# Side-chain choices in a minibinder for a bacterial glyoxalase-family protein

The target is a bacterial glyoxalase/bleomycin resistance protein/dioxygenase: MNGLPRTDGVTVRRVVIDHVKIGVSDLARSRAFYVAALAPLGFGELYADESGISFGPPGVDDFIVSTLVPTAAGLHVAFAAERRDQVDAFHAAALAAGGVDNGAPGPRTQYSAGYYGAFVLDPDGHNVEAVCHGG

The starting binder has 75 residues: GGYRMRIVKAVYDENLEPPRVEVELRSEDGKNVMIANWNAENLTEEDIREDLRSVAESMDAIYTEDAEIIIRRKN

A model of the two together, with the target as the first chain:
């Protein structure tokens, strides 16, 4: 039974997306990038075959890259971090893995109070973000 | 303004274990695709549309009523 709980005019979202898959052009390049970039966020490679690689916390596939999904530059994917130092570490690791700087770690209060984010372009030009809400 | 994806298709399949919704999003030029999915059961078409509106808001994507919805009920 899928219903929306309601309290005092606040709607709790009933949908939690549990897998996101995007296209990449070169699996080996993307593997090297994402293994490095996502490690500070607690994500590791969980499964790989000739066309795709999954990443997530141990035992949970949350993010998939695939050469079978059409792709061009410009997708935006954001990963939540619990702490600001994880956002800093994401940015440093992604750059060290060959990503292109697209926004240094820092407050982005224009988005919301406490928003702290960093952005790096992946090998295909996808904008990959780590974000911490709060401190 | 900026770059936004559009939900173009949703498939709700009761024959999967567990049942799932899978959505396909595409960029305006059709060159970028994103696939997202989640477990769900006992959905009517209106439930699916409500979920698609929620997902579109969460992803800053476009959803309109002309998106293709495919429902695969269990036999």
């Amino acid at each position: 039974m899928n219903g929306l709980p309601r309290t005092d005019g606040v709607t709790v979202r009933r949908v939690v997306i549990d897998h996101v898959k995007i296209g990449v052009s070169d699996l080996a390049r993307s593997r090297a990038f994402y293994v490095a970039a996502l490690a500070p966020l607690g994500f590791g490679e969980l499964y790989a075959d000739e066309s795709g690689i999954s990443f997530g916390p141990p035992g949970v596939d949350d993010f998939i890259v695939s050469t079978l999904v059409p792709t061009a530059a410009g997708l935006h994917v954001a990963f939540a971090a619990e702490r600001r130092d994880q956002v800093d570490a994401f940015h440093a690791a992604a750059l060290a893995a060959g990503g292109v700087d697209n926004g240094a770690p820092g407050p982005r209060t224009q988005y919301s109070a406490g928003y702290y984010g960093a952005f790096v372009l992946d090998p295909d030009g996808h904008n990959v973000e780590a974000v911490c809400h709060g401190g | 303004g900026g770059y936004r994806m559009r939900i173009v298709k949703a498939v709700y399949d009761e024959n999967l274990e567990p049942p799932r919704v899978e959505v396909e999003l595409r960029s305006e030029d059709g060159k970028n695709v994103m696939i997202a999915n989640w477990n769900a059961e006992n959905l009517t078409e209106e439930d699916i549309r409500e979920d698609l509106r929620s997902v579109a808001e969460s992803m800053d994507a476009i959803y309109t009523e002309d998106a293709e919805i495919i429902i695969r009920r269990k036999n």

In the starting model, the binder's third strand pairs with the target strand running through Asp18, His19 and Lys21. On one side, binder loops meet the target loop from Val69 to Leu75. On the other, the binder's helix lies against target Val15 and Ile17.

All structures and binding outcomes here are computational estimates, and none has been measured. Each mutant is made from and compared with the reference, the best binder design up to that point.

## 1. S58I

Q: What does S58I do in the binder's helix?

A: It gives a predicted gain and becomes the reference. Ser58 has no lasting contact with the target, whereas Ile58 grazes target Val15 and Ile17. A nonpolar side chain may suit this patch, though the contact is light, and binder Tyr3 and Val55 lose their packing against target Gly74 and Val15, respectively.

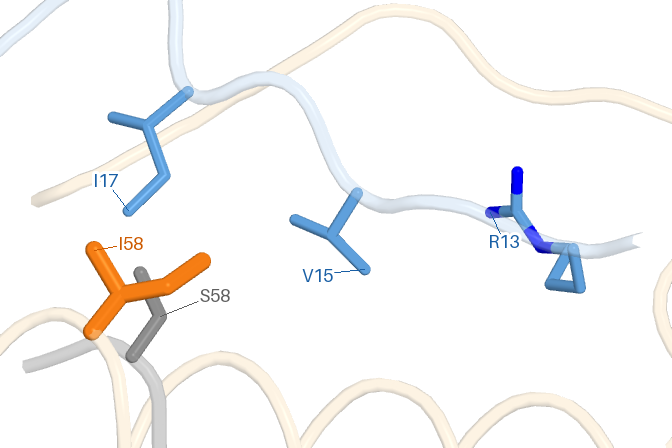
S58I, with the old side chain in gray, the new one in orange, and target Arg13, Val15 and Ile17 in blue. Each close-up shows one of several predicted models, with close polar atoms joined by dashes; some don't hold up in repeat predictions, and the text doesn't count them.

## 2. N32V, A40I and D47K

Q: How do the loop edits N32V and A40I fare with D47K in the helix?

A: The calculation strongly disfavors them. In the reference, binder Asn32 hydrogen-bonds to target Thr71 and the backbone of target Ala72 and Ala73, while Ala40 and Asp47 make little or no contact. Valine's side chain cannot form those bonds, a plausible cause, but the mutant cannot be placed reliably and no edit is isolated.

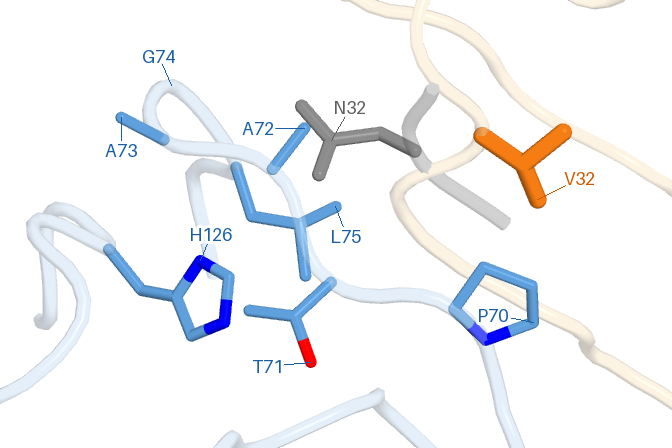
N32V beside the target loop from Pro70 to Leu75.

## 3. W38L, D51Y and S54I

Q: What follows from W38L in the third strand, plus D51Y and S54I in the helix?

A: The mutant underperforms in silico. Binder Trp38 covers target Val15, Val16 and Ile17, while the smaller leucine only skims that region. Tyr51 and Ile54 both meet target Val16, with Tyr51 bonding to its backbone, but binder Arg20 loses its links to target Asp18 and His19. Reduced nonpolar coverage may contribute, although the three effects cannot be separated.

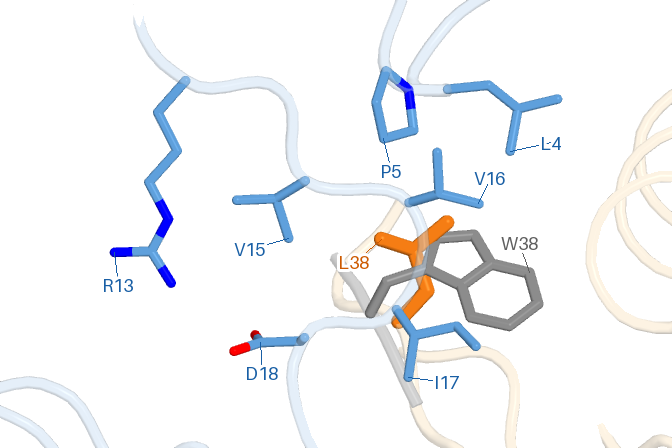
W38L with target Val15, Val16, Ile17 and Asp18.

## 4. S54Q

Q: How does the helix edit S54Q compare?

A: It is favored by the calculation and carried forward. Ser54 only just reaches target Val15. Gln54 lies against target Arg14 and Val15 and hydrogen-bonds to the backbone of target Arg13 and Val15, suggesting that its longer, polar side chain bridges the gap. Binder Asp47 also gains a backbone hydrogen bond to target Arg13, and Ile58 settles against target Val15.

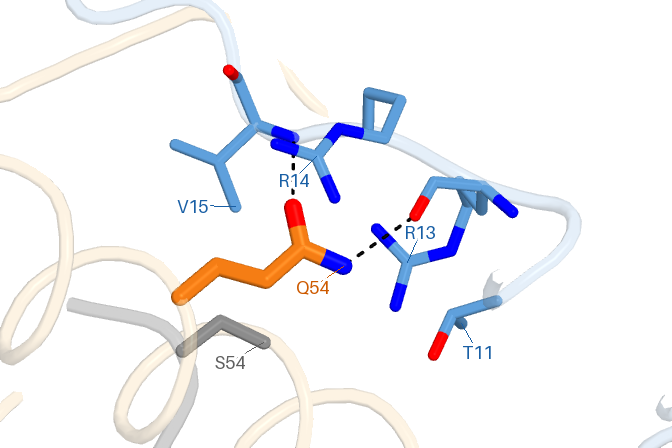
S54Q with target Arg13, Arg14 and Val15.

## 5. M5A

Q: What happens with M5A, in the binder's N-terminal loop?

A: The result is a large predicted loss. Met5 rests against target Leu75, and alanine keeps no stable contact. New contacts from binder Lys31 and Asn37 do not compensate, which suggests that covering this leucine matters.

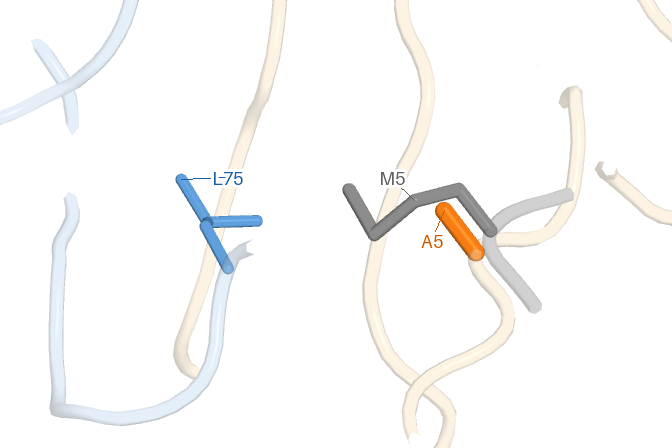
M5A next to target Leu75.

## 6. V33I, M34W and E46F

Q: What comes of V33I and M34W in the third strand, with E46F in the helix?

A: This mutant underperforms by a wide margin in silico, and its position on the target is uncertain. In the reference, Val33 contacts target Val69 and Pro70, Met34 fits among target Val20, Ile22 and Leu75, and Glu46 has no persistent partner. Tryptophan may be too bulky for methionine's space, but the other edits could share responsibility.

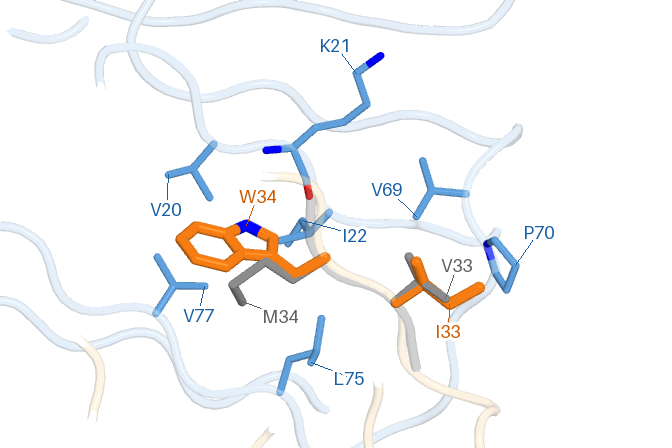
M34W and V33I laid onto the reference's pose, with target Val20, Ile22, Val69, Pro70 and Leu75.

## 7. V33P

Q: How does the third strand respond to V33P?

A: The edit is strongly disfavored by the calculation. Pro33 still touches target Val69 and Pro70, but lacks the amide hydrogen for valine's backbone bond to the latter. The backbone bond between binder Lys31 and target Thr71 disappears too. Nonpolar contact apparently cannot replace this pairing.

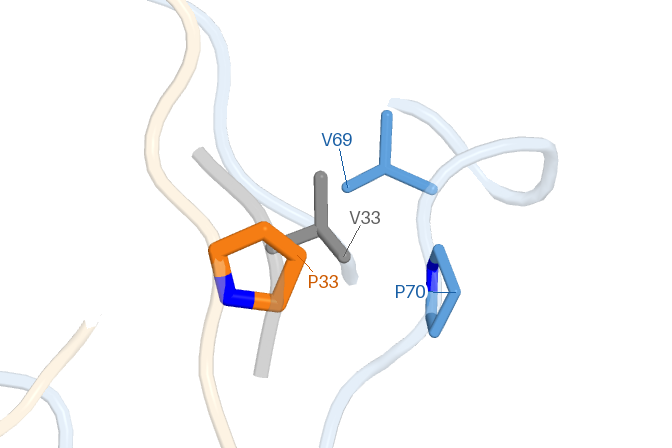
V33P with target Val69 and Pro70.

## 8. K31R

Q: What is the effect of K31R, in the loop before the third strand?

A: Predicted binding is about the same, so Lys31 stays. Both residues pair with target Thr71 through the backbone. Arginine adds contact with target Ala72, and binder Asn37 regains a hydrogen bond to target His19, without evident benefit.

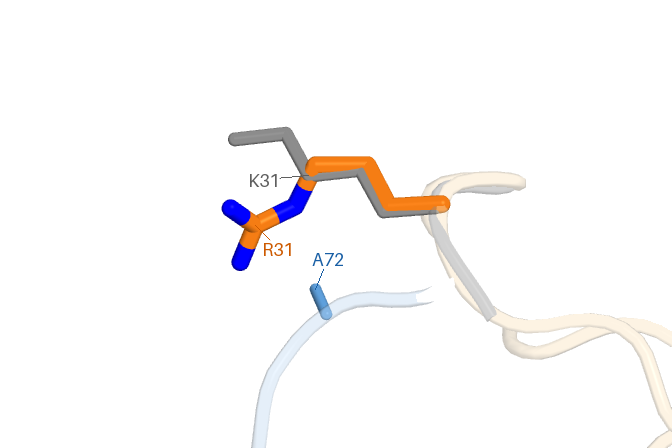
K31R near target Ala72.

## 9. Q54W

Q: How does Q54W fare in the helix?

A: It brings a predicted loss. Trp54 keeps the packing against target Arg14 and Val15 and the bond to the latter's backbone, but drops glutamine's bond to target Arg13. Binder Met34, Asp47 and Ile58 also lose contacts. Glutamine's slim amide, which can both donate and accept hydrogen bonds, seems a better match for this backbone.

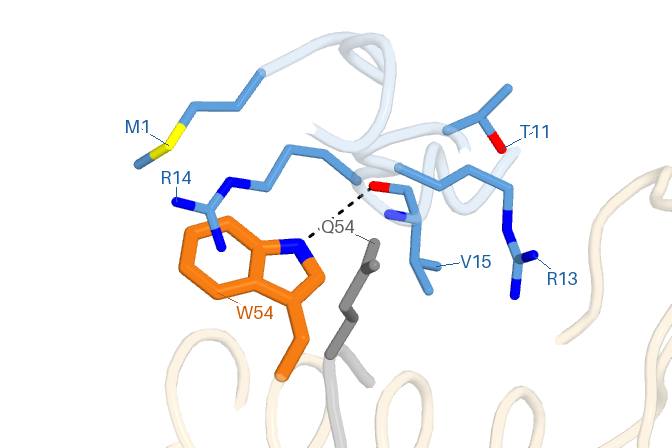
Q54W with target Arg13, Arg14 and Val15.

## 10. N37S

Q: What does N37S do in the third strand?

A: It outperforms the reference in silico and is kept. Ser37 preserves the backbone bonds to target Asp18 and His19 while giving up asparagine's packing against that histidine. Binder Asp47 also loses its bond to target Arg13. These contacts do not explain the gain, though a smaller side chain might ease strand pairing.

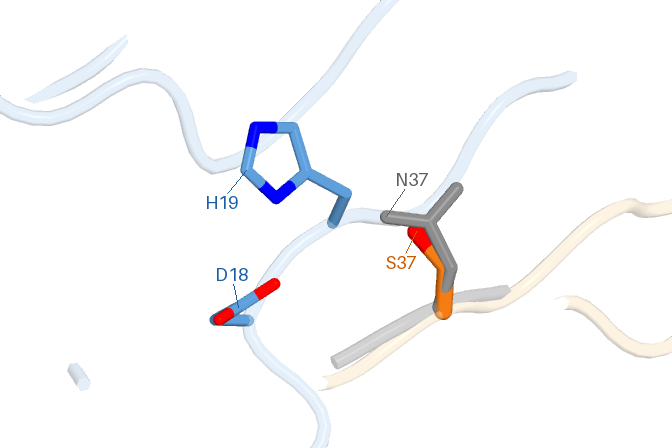
N37S opposite target Asp18 and His19.

## 11. M5Y

Q: How does M5Y compare in the N-terminal loop?

A: The calculation disfavors it. Tyr5 contacts target Leu75 as Met5 does, and binder Lys31 gains contact with target Ala72, so no lost interaction accounts for the result. Flexible methionine may fit the leucine better than either a rigid ring or a short alanine.

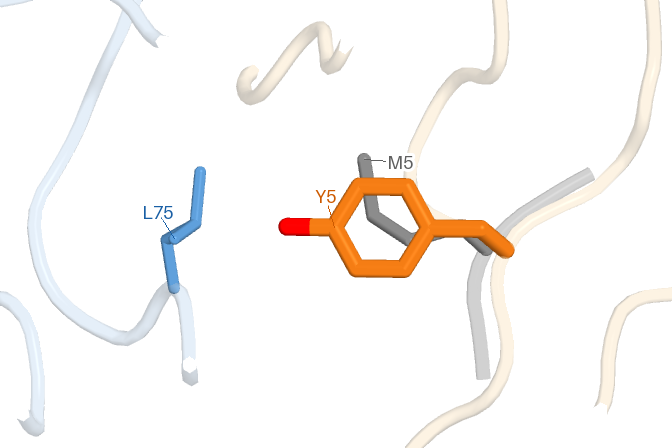
M5Y next to target Leu75.

## 12. G1R, Y3I and I58K

Q: What happens when G1R and Y3I at the N-terminus accompany I58K in the helix?

A: Together they give a predicted gain, and all three enter the reference. Unlike glycine, Arg1 engages the target, lying against its Phe119 and making a backbone hydrogen bond to its Asn127. Where Tyr3 only brushes target Gly74 and Leu75, Ile3 nestles against both and pairs with the glycine's backbone.

Lys58 keeps contact with target Val15, loses target Ile17 and brings a positive charge near target Arg14. Binder Leu43 and Asp47 gain contacts with target Arg13, as Asn32 does with target Thr71. Better N-terminal anchoring may outweigh some repulsion, but no single edit can be credited.

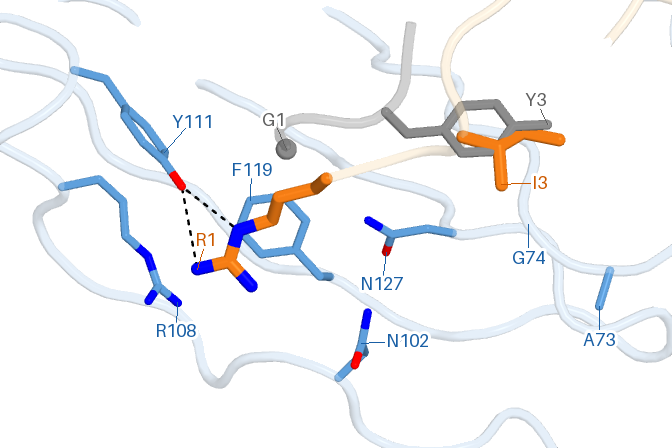
G1R and Y3I with target Gly74, Tyr111, Phe119 and Asn127.

## 13. S37H

Q: What does S37H bring to the third strand?

A: It brings a large predicted loss. His37 retains the backbone pairing and adds packing and a hydrogen bond with target His19. However, binder Arg20 loses its salt bridge to target Asp18, and Ala36 and Leu43 lose contact with target Ile17 and Arg13, respectively. The ring may make room for itself at the expense of the wider interface.

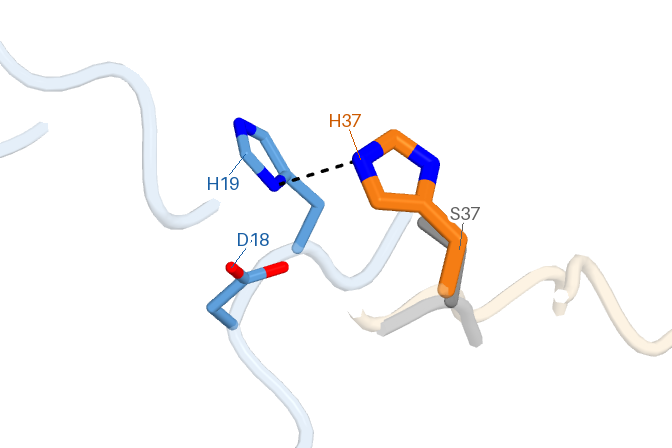
S37H opposite target Asp18 and His19.

## 14. S37E

Q: How does S37E fare at the same position?

A: It underperforms in silico. Glu37 makes the same backbone bonds as serine and adds nothing, while binder Leu43 loses contact with target Arg13. The cause is unclear, though negative charge near target Asp18 might hurt. A preference for small size would fit serine ranking above asparagine, histidine and glutamate.

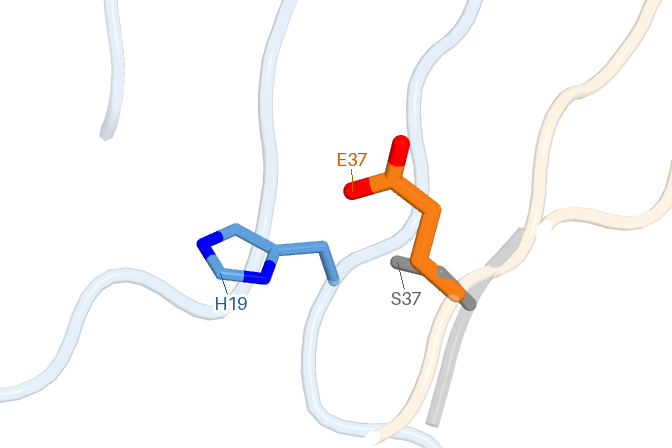
S37E beside target His19.

## 15. N32G

Q: What follows from the loop edit N32G?

A: It is heavily disfavored by the calculation. Asparagine's hydrogen bonds to target Thr71, Ala72 and Ala73 vanish, leaving glycine in faint contact with that loop. Binder Lys31 loses its backbone bond, Met34 loses target Leu75, and Ile35 trades packing against target Lys21 for target Val69. Asn32 thus appears to position its neighbors as well as hold the target loop.

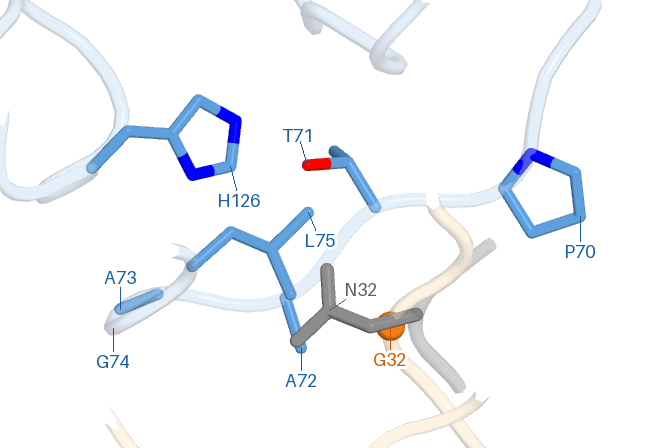
N32G beside the target loop from Pro70 to Leu75.

## 16. K31L

Q: How does K31L compare in the same binder loop?

A: It is roughly neutral in silico and is not carried forward. Leu31 keeps the backbone bond to target Thr71, and binder Lys58 no longer sits close to target Arg14. With lysine, arginine and leucine performing alike, position 31 seems to contribute mainly through its backbone.

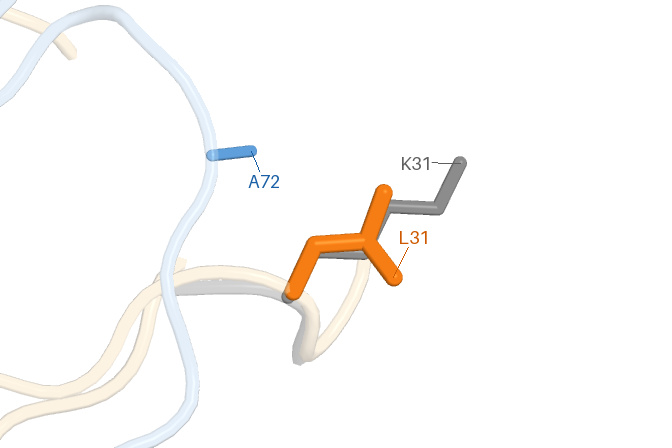
K31L near target Ala72.

## 17. M34R

Q: What is the effect of M34R in the third strand?

A: The predicted loss is large, and no dependable model of the complex emerges. Met34 sits among target Val20, Ile22 and Leu75. Arginine would probably bury a charge in this nonpolar pocket with nothing to balance it.

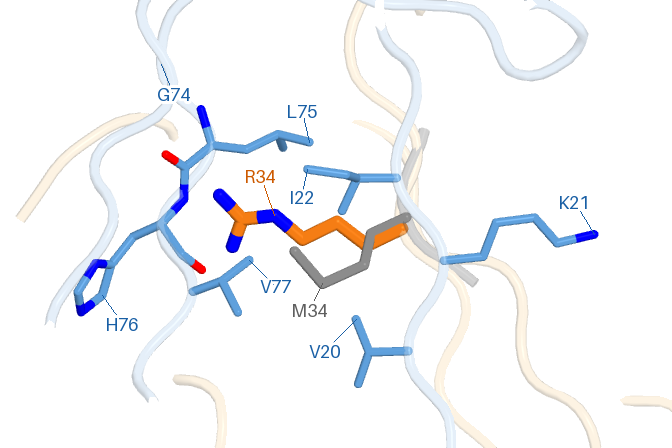
M34R laid onto the reference's pose, with target Val20, Ile22, Leu75 and Val77.

## 18. R1P

Q: What does R1P do at the binder's N-terminus?

A: The calculation finds little difference, and Arg1 stays. Pro1 keeps the backbone hydrogen bond to target Asn127 and leans on target His76 instead of target Phe119. Binder Lys58 is also no longer close to target Arg14. The shared backbone bond may matter more than which side chain is present.

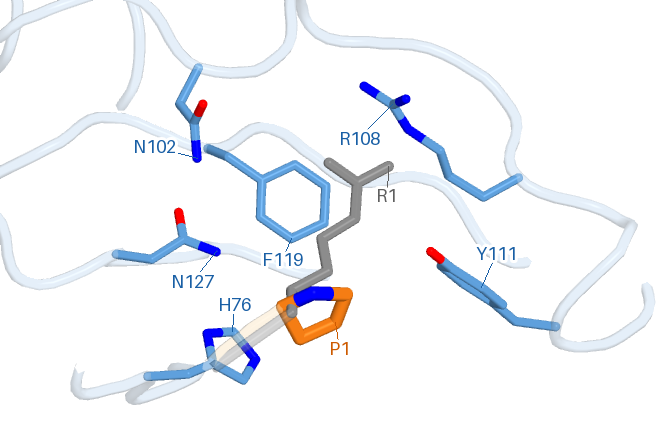
R1P with target His76, Phe119 and Asn127.

## What this target wants from a binder

The best design overall carries G1R, Y3I, N37S, S54Q and S58K, and far outperforms the start in silico, with a confidently modelled interface.

Its sequence is: RGIRMRIVKAVYDENLEPPRVEVELRSEDGKNVMIASWNAENLTEEDIREDLRQVAEKMDAIYTEDAEIIIRRKN

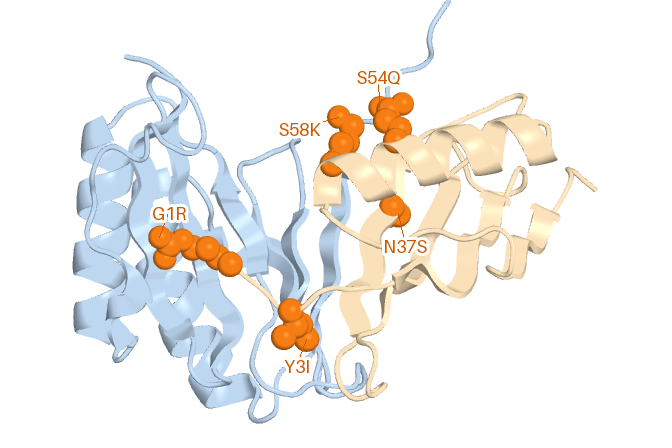
The whole final complex, with the target in pale blue, the binder in pale orange and side chains that differ from the start as orange spheres.

The predictions favor a binder whose backbone pairs with the target: positions 35 and 37 with the target strand at Asp18, His19 and Lys21, and positions 31 and 33 with target Thr71 and Pro70. They prefer a small serine at 37 and an asparagine at 32 to hydrogen-bond with the target loop.

Around that core, they favor flexible, nonpolar methionines at binder positions 5 and 34, covering target Leu75, Val20 and Ile22, and a glutamine at 54 that reaches the backbone of target Arg13 and Val15. The best model also has Trp38 over target Val15 and Ile17, Arg20 paired with target Asp18, and Ile3 against target Gly74, though none is tested alone. Binder positions 1 and 31 tolerate the alternatives tried.

The calculations argue against proline at binder position 33, arginine at 34, glycine at 32, alanine or tyrosine at 5, tryptophan at 54 and larger side chains at 37. As S37H suggests, an added contact is worth little if it unsettles the interactions around it.